# Fitting a minibinder to hemerythrin

The target is hemerythrin from Sulfurivirga, possibly a single domain of it: MIKIVKYLQIKVAAMLYSPENMPRVAREDMNHTHEEEVALVNRIADAIEALELGDSRGDLVPLLDEWLAHTRAHFDSEHAIMEACGFPAYAVHRGEHERVFEILTQVIERYRKEGELAPLKQFVMETWPNWFDNHVNTMDFATAHFANMAEQQGKPF

The starting design is an 83-residue helical minibinder: MKKKRKEKMDIDEKIEYLFGGNGFRIAIMIFVLELIIIILRKMAKNASPEEREKIEKDIEEIEEKLRRLKKKYAAALFARENQ

In silico complex, binder last:
Amino acid sequence: MIKIVKYLQIKVAAMLYSPENMPRVAREDMNHTHEEEVALVNRIADAIEALELGDSRGDLVPLLDEWLAHTRAHFDSEHAIMEACGFPAYAVHRGEHERVFEILTQVIERYRKEGELAPLKQFVMETWPNWFDNHVNTMDFATAHFANMAEQQGKPF
Amino acid sequence: MKKKRKEKMDIDEKIEYLFGGNGFRIAIMIFVLELIIIILRKMAKNASPEEREKIEKDIEEIEEKLRRLKKKYAAALFARENQ
């Protein structure tokens, strides 16, 4: 049992997520956006490993730009959901999004300016996936359940 | 010396704060889940029997996440005490 858990943890780090292992919430619009983000981060991880092996055919910088843009849209869509349903912990959830987005922006900018692959790799392969798993299983999980129920009840803002 | 160095220094500290696995962030997540459960229980009291069943099922799913998160919180406190 313990060896299997360690193997799966290593497997998640080496292959960020498969669709079966991605945390899901009670809203398919959120799950779809999360699937797109995971797929994009997996492509970034592949591009990083290709660079380490001397294969630069996967252009890393355009993928990072796409990731930043997708993350902005991802967070904005969840902010709209929370505003529409009057999510009670909106400020807490939005605040975490704002801090993460600032860090992501700075991580990408540091790579562009300095070309340090190792810090980017650590963030993409370990730091971000651990955050994403926790965030979706807690903040997004609560948001999706509350939003669904509020929409069914016609709850005001 | 304030231009690029200041920006770089701030990001490393931010990464450690946000992603360092401290118990404060786990406690906030627990608070959010507990708040949502309280609100859903109030909604269930005023709901039709069919709607109440749906709300109670949602509460059970959130309670399962909460139990797992509280276990992580206890583990985080134990690890800190043994540093």

The site is mostly helical. It includes a nonpolar patch around Ile103 and Trp131, a loop at Phe87–Ala89, and a stretch from Asn134 to Gln153 that mixes polar and aromatic side chains. Every structure and binding outcome here comes from computation rather than experiment.

Each mutant is built on the working design, the best so far, and compared with it. Replaced residues belong to the binder, and the partners they touch belong to the target.

## 1. Met29→Lys, Leu33→Ile, Leu69→Arg

All three original residues rest against the target's Thr138. Might this mutant be expected to bind more poorly?

Yes, far poorer binding is expected, and no reliable pose emerges. Two long, charged side chains may be hard to accommodate where nonpolar ones surrounded the threonine.

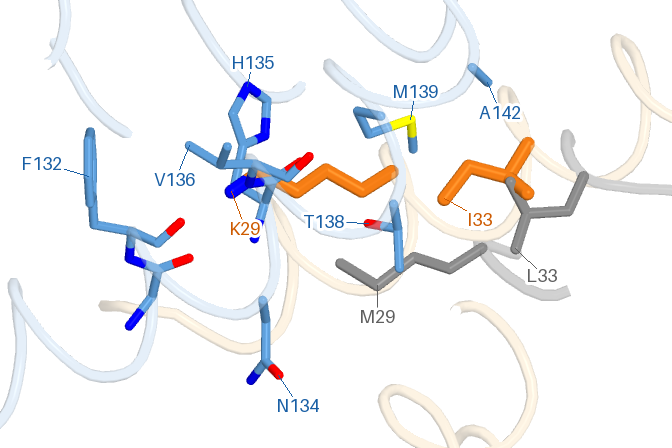
Met29→Lys and Leu33→Ile overlaid on the earlier pose near Thr138 and Met139, with old side chains gray, new ones orange and target residues blue. In every panel, a dashed line is a polar contact in that particular model; the description keeps to bonds found in a majority of the models.

## 2. Ile15→Leu, Arg25→Gln, Glu51→Leu

Ile15 contacts Ile103, Arg25 forms a salt bridge with Glu96, and Glu51 grazes Gln153. Can these replacements be regarded as beneficial?

No, they are predicted to be very detrimental, leaving the placement uncertain. Neutral glutamine cannot keep the salt bridge, which may be part of the cost.

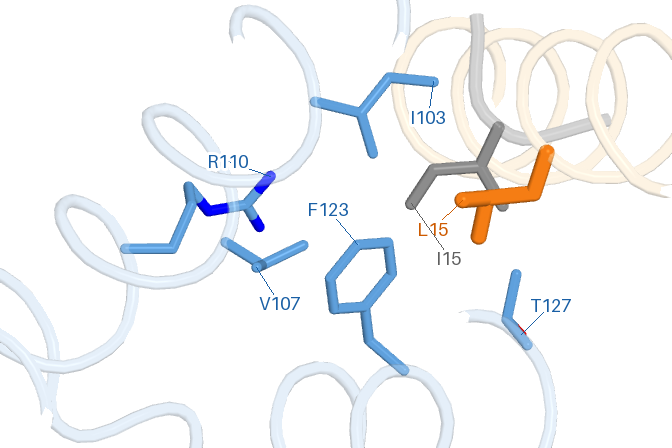
Ile15→Leu near the target's Ile103, Val107 and Phe123.

## 3. Arg5→Phe, Phe19→Ala, Leu33→Lys

Arg5 has no lasting partner, Phe19 lies against Val100, Ile103, Phe123, Thr127 and Trp131, and Leu33 meets Thr138. What happens to complex formation?

It is predicted to be strongly disfavored, with no dependable pose. Alanine probably leaves the nonpolar patch uncovered, while lysine again brings charge toward Thr138.

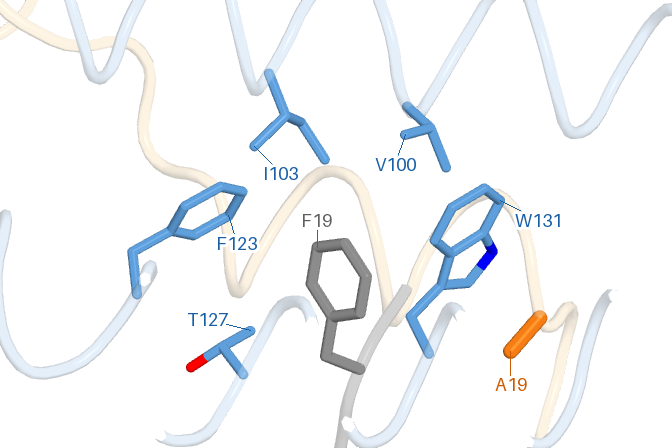
Phe19→Ala overlaid on the earlier pose near Ile103, Phe123 and Trp131.

## 4. Met43→Asp, Ile62→Asn, Lys65→Thr

Met43 touches Met149 and Gln153, Ile62 touches Phe141 and His145, and Lys65 lies along Phe141 while hydrogen-bonding to Asn137. Better, worse or a tie?

Far worse, by prediction, and the binder finds no clear position. Shorter or more polar side chains likely cover Met149 and Phe141 poorly.

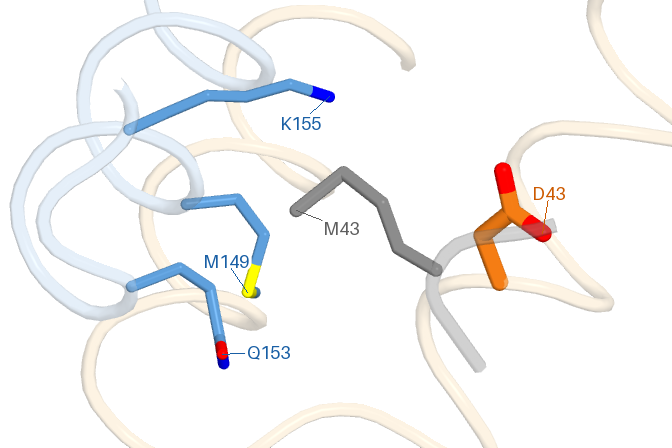
Met43→Asp overlaid on the earlier pose near Met149 and Gln153.

## 5. Ile15→Phe, Arg25→Ile, Ile36→Tyr

Ile15 sits on Ile103, Arg25 pairs with Glu96, and Ile36 nestles against Phe87 and Pro88. Does the binder attach better than before?

No, it is expected to attach much less well, without a trustworthy pose. Tyrosine may be too bulky beside the loop, and the salt bridge is again removed.

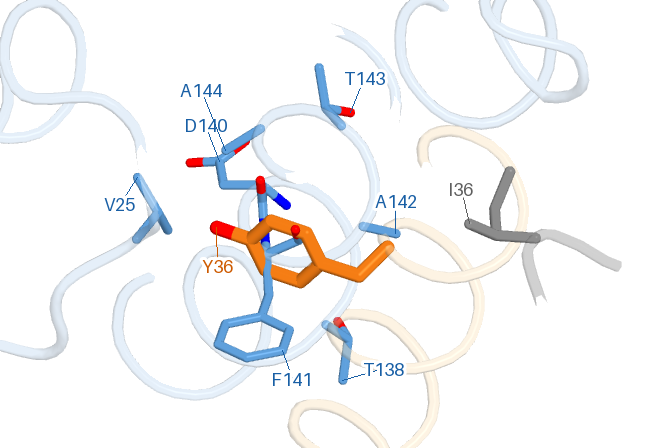
Ile36→Tyr overlaid on the earlier pose near Thr138, Phe141 and Ala142.

## 6. Leu18→Lys, Ile39→Leu, Glu61→Phe

Leu18 covers Arg99, Val100 and Ile103, and Ile39 meets Pro88 and Phe146. Glu61 contacts Phe141 and hydrogen-bonds to His145. What's the binding verdict?

Unfavorable: weaker binding is predicted, and the pose is unresolved. Lysine could be repelled by the target's Arg99, and phenylalanine cannot keep the hydrogen bond.

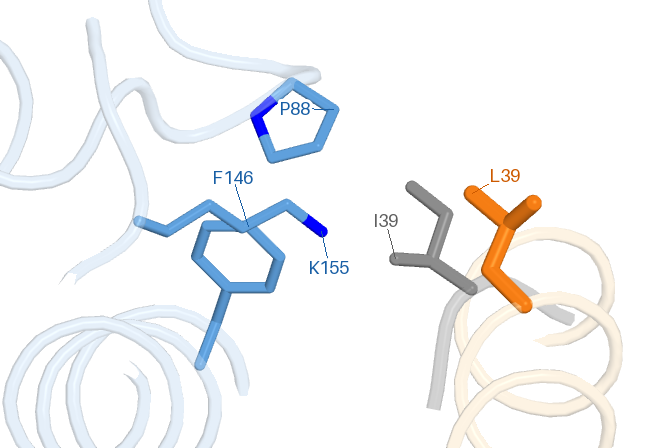
Ile39→Leu overlaid on the earlier pose near Pro88 and Phe146.

## 7. Lys14→Pro, Asp58→Lys, Glu61→Gly

Lys14 forms a salt bridge with Glu102 and touches Ile103, while Asp58 and Glu61 both hydrogen-bond to His145. Might binding be poorer?

Yes, it should be much poorer, and no convincing pose appears. Proline and glycine tend to destabilize helices, so the fold may suffer along with these polar contacts.

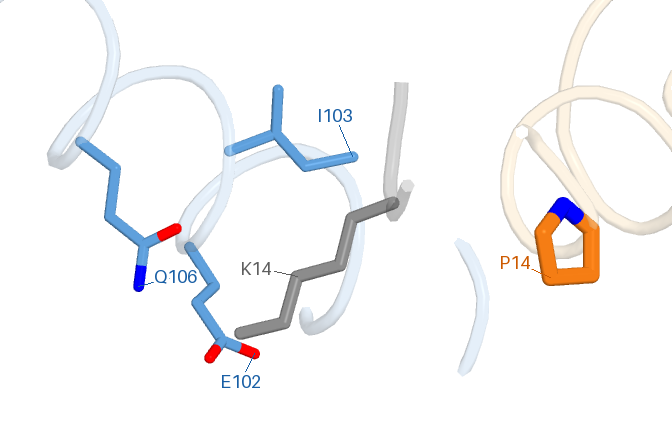
Lys14→Pro overlaid on the earlier pose near Glu102, Ile103 and Gln106.

## 8. Ile15→Phe, Ile28→Asp, Met29→Ser

Ile15 contacts Ile103, Ile28 only brushes Val92 and Met139, and Met29 rests on Thr138. Is this combination beneficial?

Yes, the predicted benefit is large, and this becomes the working design. The binder shifts: Asp28 and the binder's Phe31 settle against Val92, Ser29 keeps Thr138, and Phe15 has no consistent partner. The binder's Arg25 now lies along the like-charged Arg99, and the salt bridges to Glu102 and Arg110 disappear.

Smaller side chains at 28 and 29 may let the helix seat more closely, though the contacts don't fully explain the gain. Phe15 also appeared in mutant 5, so it is no guarantee of improvement.

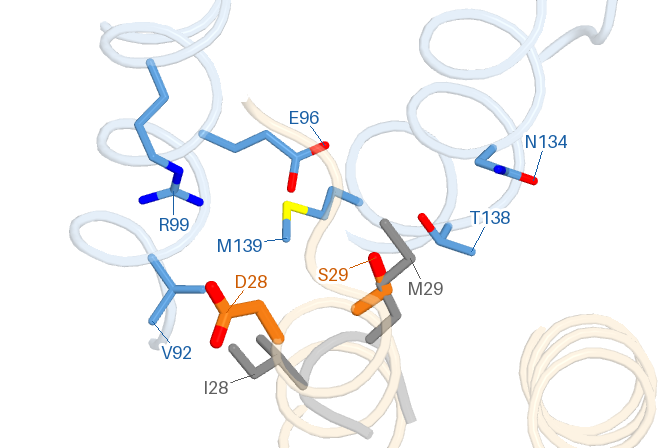
Met29→Ser and Ile28→Asp near Val92, Glu96 and Thr138.

## 9. Tyr17→Lys, Met43→Lys, Lys54→Glu

Tyr17 and Lys54 have no regular partners, and Met43 touches Met149. How does complex formation respond?

It is predicted to be essentially unaffected, so the working design stays. Lys17 remains free, Glu54 skims Gln152, and Lys43 still meets Met149. Lysine's long carbon chain can presumably stand in for methionine in a way the aspartate of mutant 4 could not.

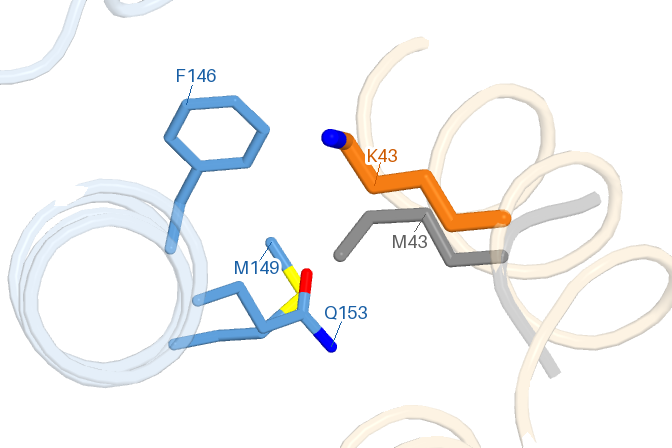
Met43→Lys near Phe146, Met149 and Gln153.

## 10. Asn22→Tyr, Phe31→Met, Ile62→Leu

Asn22 grazes Ile103, Phe31 contacts Val92, and Ile62 lies against Phe141 and His145. Is this mutant better, worse or level?

A predicted tie, so nothing carries forward. Tyr22 brushes Asn130 and Asn134, Met31 keeps Val92, and Leu62 touches Phe141 and Ala142. The two nonpolar swaps seem to preserve enough packing.

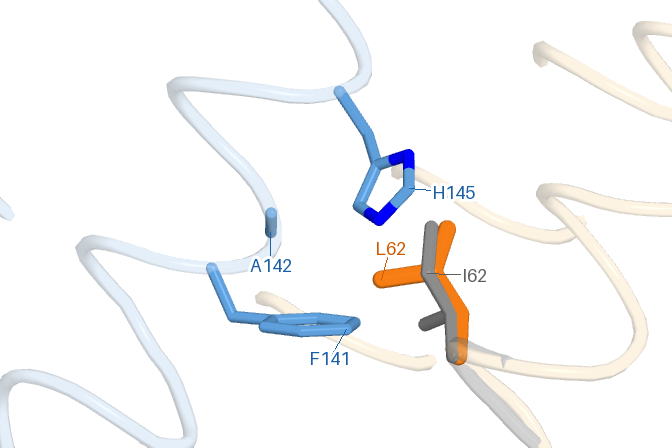
Ile62→Leu near Phe141, Ala142 and His145.

## 11. Gly23→Leu, Arg25→Tyr, Ile62→Val

Gly23 lightly touches Glu96, Arg99, Ile103 and Trp131. Arg25 lies along Arg99, and Ile62 meets Phe141 and His145. Does the binder attach better now?

No, much weaker attachment is predicted. The pose moves and Tyr25 hydrogen-bonds to Glu96, but Leu23 and Val62 hold no steady contacts. The binder's Ser29 loses Thr138, and its Val32 loses Phe87 and Ala89. Leucine may not fit where glycine did, and valine may be too short for Phe141.

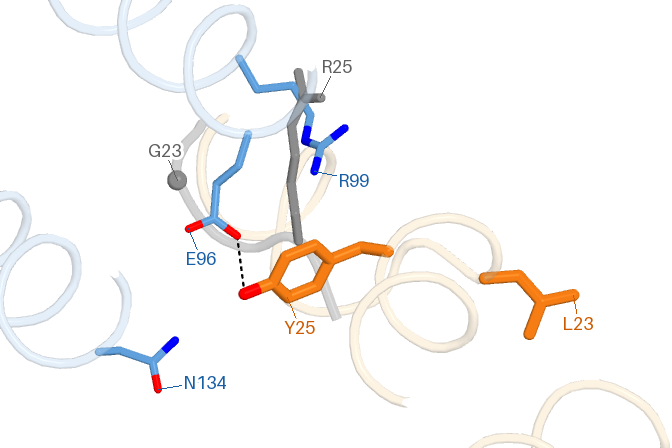
Arg25→Tyr and Gly23→Leu near Glu96, Arg99 and Asn134, with the old binder overlaid on the new pose.

## 12. Phe24→His, Asp28→Phe, Ile62→Val

Phe24 leans on Trp131, Asp28 on Val92, and Ile62 on Phe141 and His145. What's the verdict here?

Strongly unfavorable for predicted binding, with no settled pose. A large ring at 28 could crowd Val92, though histidine's polarity or valine's shorter reach may also contribute.

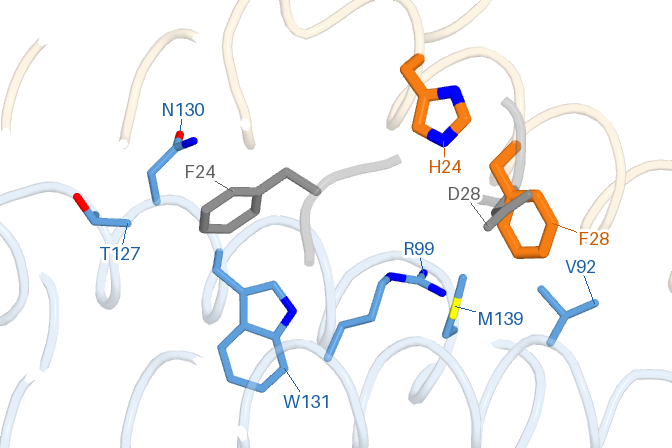
Asp28→Phe and Phe24→His overlaid on the earlier pose near Val92 and Trp131.

## 13. Phe24→Tyr, Ser29→Lys, Phe31→Met

The original residues touch Trp131, Thr138 and Val92, respectively. Should we expect poorer binding?

Yes, far poorer binding is expected. In a shifted pose, Tyr24 contacts Asn134, Met31 keeps Val92, and Lys29 adds a salt bridge with Glu96 while still touching Thr138. However, the binder's Val32 loses Phe87, Leu69 loses Thr138, and Lys72 loses its hydrogen bond to Asn134. Met31 was tolerated in mutant 10, so the added bulk at 24 or 29 is the likelier cause.

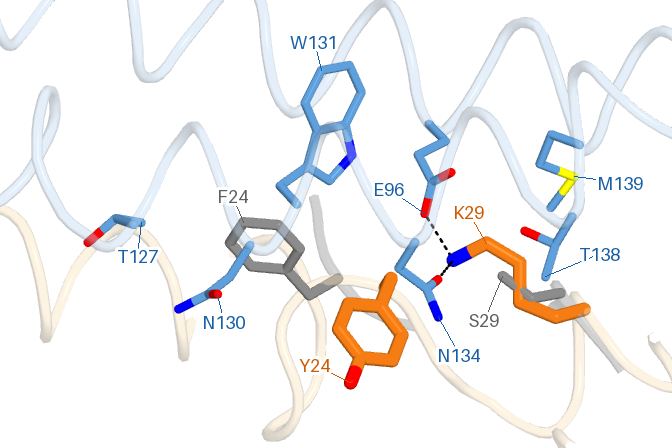
Ser29→Lys and Phe24→Tyr near Glu96, Trp131, Asn134 and Thr138.

## 14. Val32→Ser, Leu33→Ala, Lys54→Gln

Val32 fits among Phe87, Ala89, Val92 and Met139, Leu33 contacts Thr138, and Lys54 has no stable partner. Do these replacements help engagement?

No, they are predicted to hurt badly, and the binder's position becomes uncertain. Serine and alanine probably strip nonpolar surface from the center of the interface.

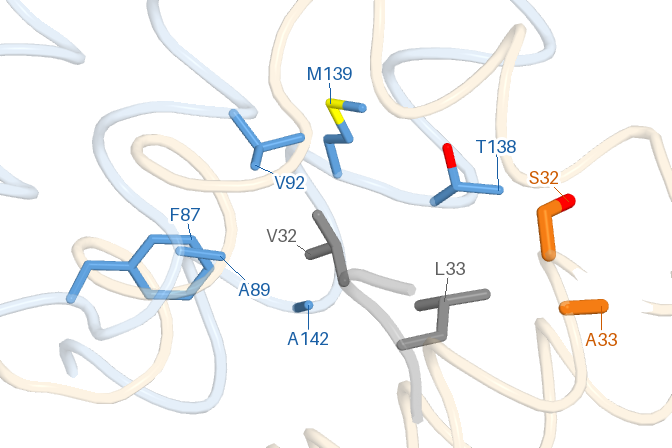
Val32→Ser and Leu33→Ala overlaid on the earlier pose near Phe87, Val92, Thr138 and Met139.

## 15. Arg25→Gly, Lys65→Arg, Lys72→Arg

Arg25 contacts Arg99, Lys65 touches Phe141 and hydrogen-bonds to Asn137, and Lys72 hydrogen-bonds to Asn134. What is the effect on complex formation?

It is predicted to be disfavored. The pose shifts, yet Arg65 bonds to the backbone of Asn137 and Arg72 keeps Asn134. Gly25 merely grazes Glu96, so lost packing or a looser helix there is a plausible cause.

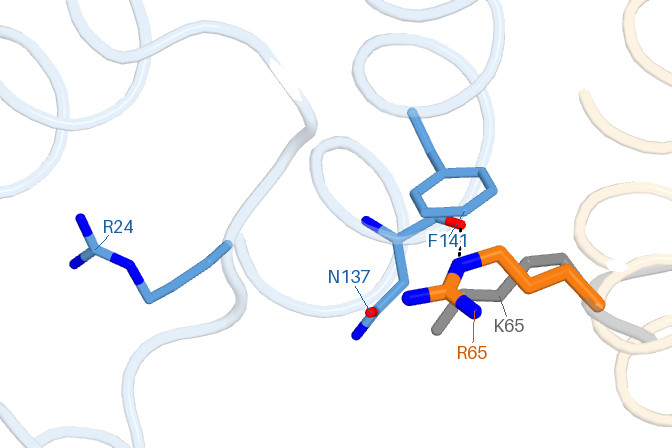
Lys65→Arg near the target's Arg24, Asn137 and Phe141.

## 16. Leu40→Phe, Lys54→Glu, Leu69→Gln

Leu40 now scarcely reaches Met149, Lys54 has no lasting contact, and Leu69 rests on Thr138. Would you call this better, worse or a tie?

Better, according to the prediction, and it becomes the working design. Phe40 packs against His145, Phe146 and Met149, while Gln69 keeps Thr138 and adds a hydrogen bond to Asn134. Together these apparently outweigh the loss of the bond from the binder's Asp58 to His145. Glu54 only skims Gln152, as in the neutral mutant 9, and likely matters less.

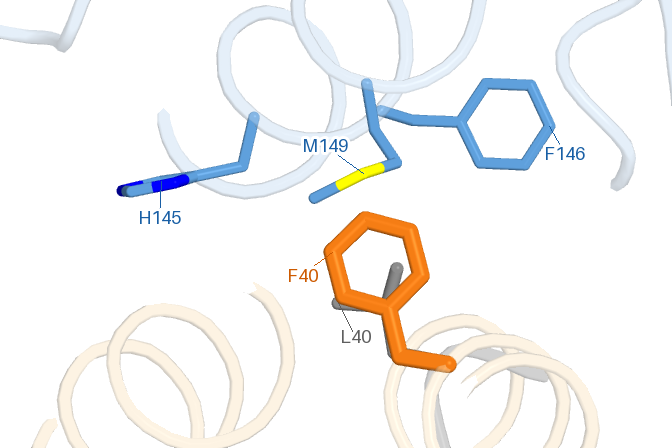
Leu40→Phe near His145, Phe146 and Met149.

## 17. Ala27→Gly, Ile62→Leu, Lys65→Arg

Ala27 has no consistent partner, Ile62 meets Phe141 and His145, and Lys65 touches Phe141 and hydrogen-bonds to Asn137. Does attachment improve?

No, it should be about as before, and the working design stays. Gly27 remains free, Leu62 adds Ala142, and Arg65 reproduces lysine's contacts. This tolerance of Arg65 suggests it was not the main problem in mutant 15.

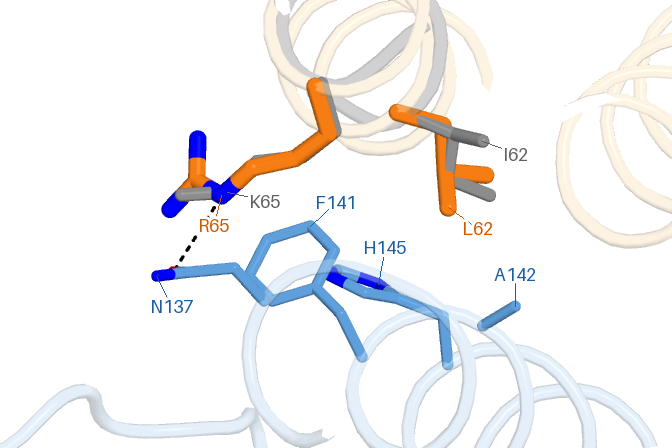
Ile62→Leu and Lys65→Arg near Asn137, Phe141, Ala142 and His145.

## What this target wants from a binder

The best design overall is mutant 16: MKKKRKEKMDIDEKFEYLFGGNGFRIADSIFVLELIIIIFRKMAKNASPEEREEIEKDIEEIEEKLRRQKKKYAAALFARENQ

It carries Ile15→Phe, Ile28→Asp, Met29→Ser, Leu40→Phe, Lys54→Glu and Leu69→Gln. Its modeled interface is confident, and its predicted binding is far better than at the start.

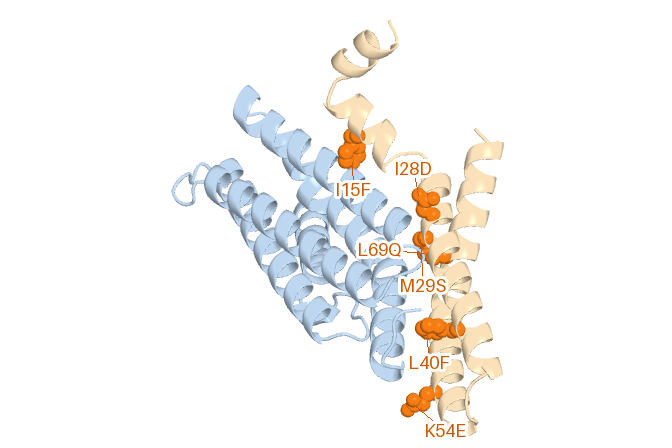
The final complex, with the target pale blue, the binder pale orange and side chains that differ from the start as orange spheres.

Because replacements came in groups, single-position lessons are inferences. The predictions favor a nonpolar core: binder Val32, Leu35, Ile36 and Ile39 against the target's Phe87–Ala89 loop, Leu33 on Thr138, and an aromatic ring at 40 beside Phe146. In the final model, binder Phe15, Leu18 and Phe19 cover the patch around Ile103 and Trp131.

They also favor small side chains at binder positions 28 and 29, isoleucine or leucine at 62 against Phe141, and a long side chain at 43 against Met149. Along the polar edge, binder Glu61, Lys65 (or arginine), Gln69 and Lys72 supply hydrogen bonds to the target's His145, Asn137 and Asn134.

Avoid shrinking the binder's nonpolar residues at 19, 32, 33 and 62, adding bulk at 23 or 28, or placing lysine at 29 or 33. Be wary of replacing Arg25 or Phe24, since every mutant that did so is predicted to bind less well. A new salt bridge is unlikely to pay off here if it displaces the central packing.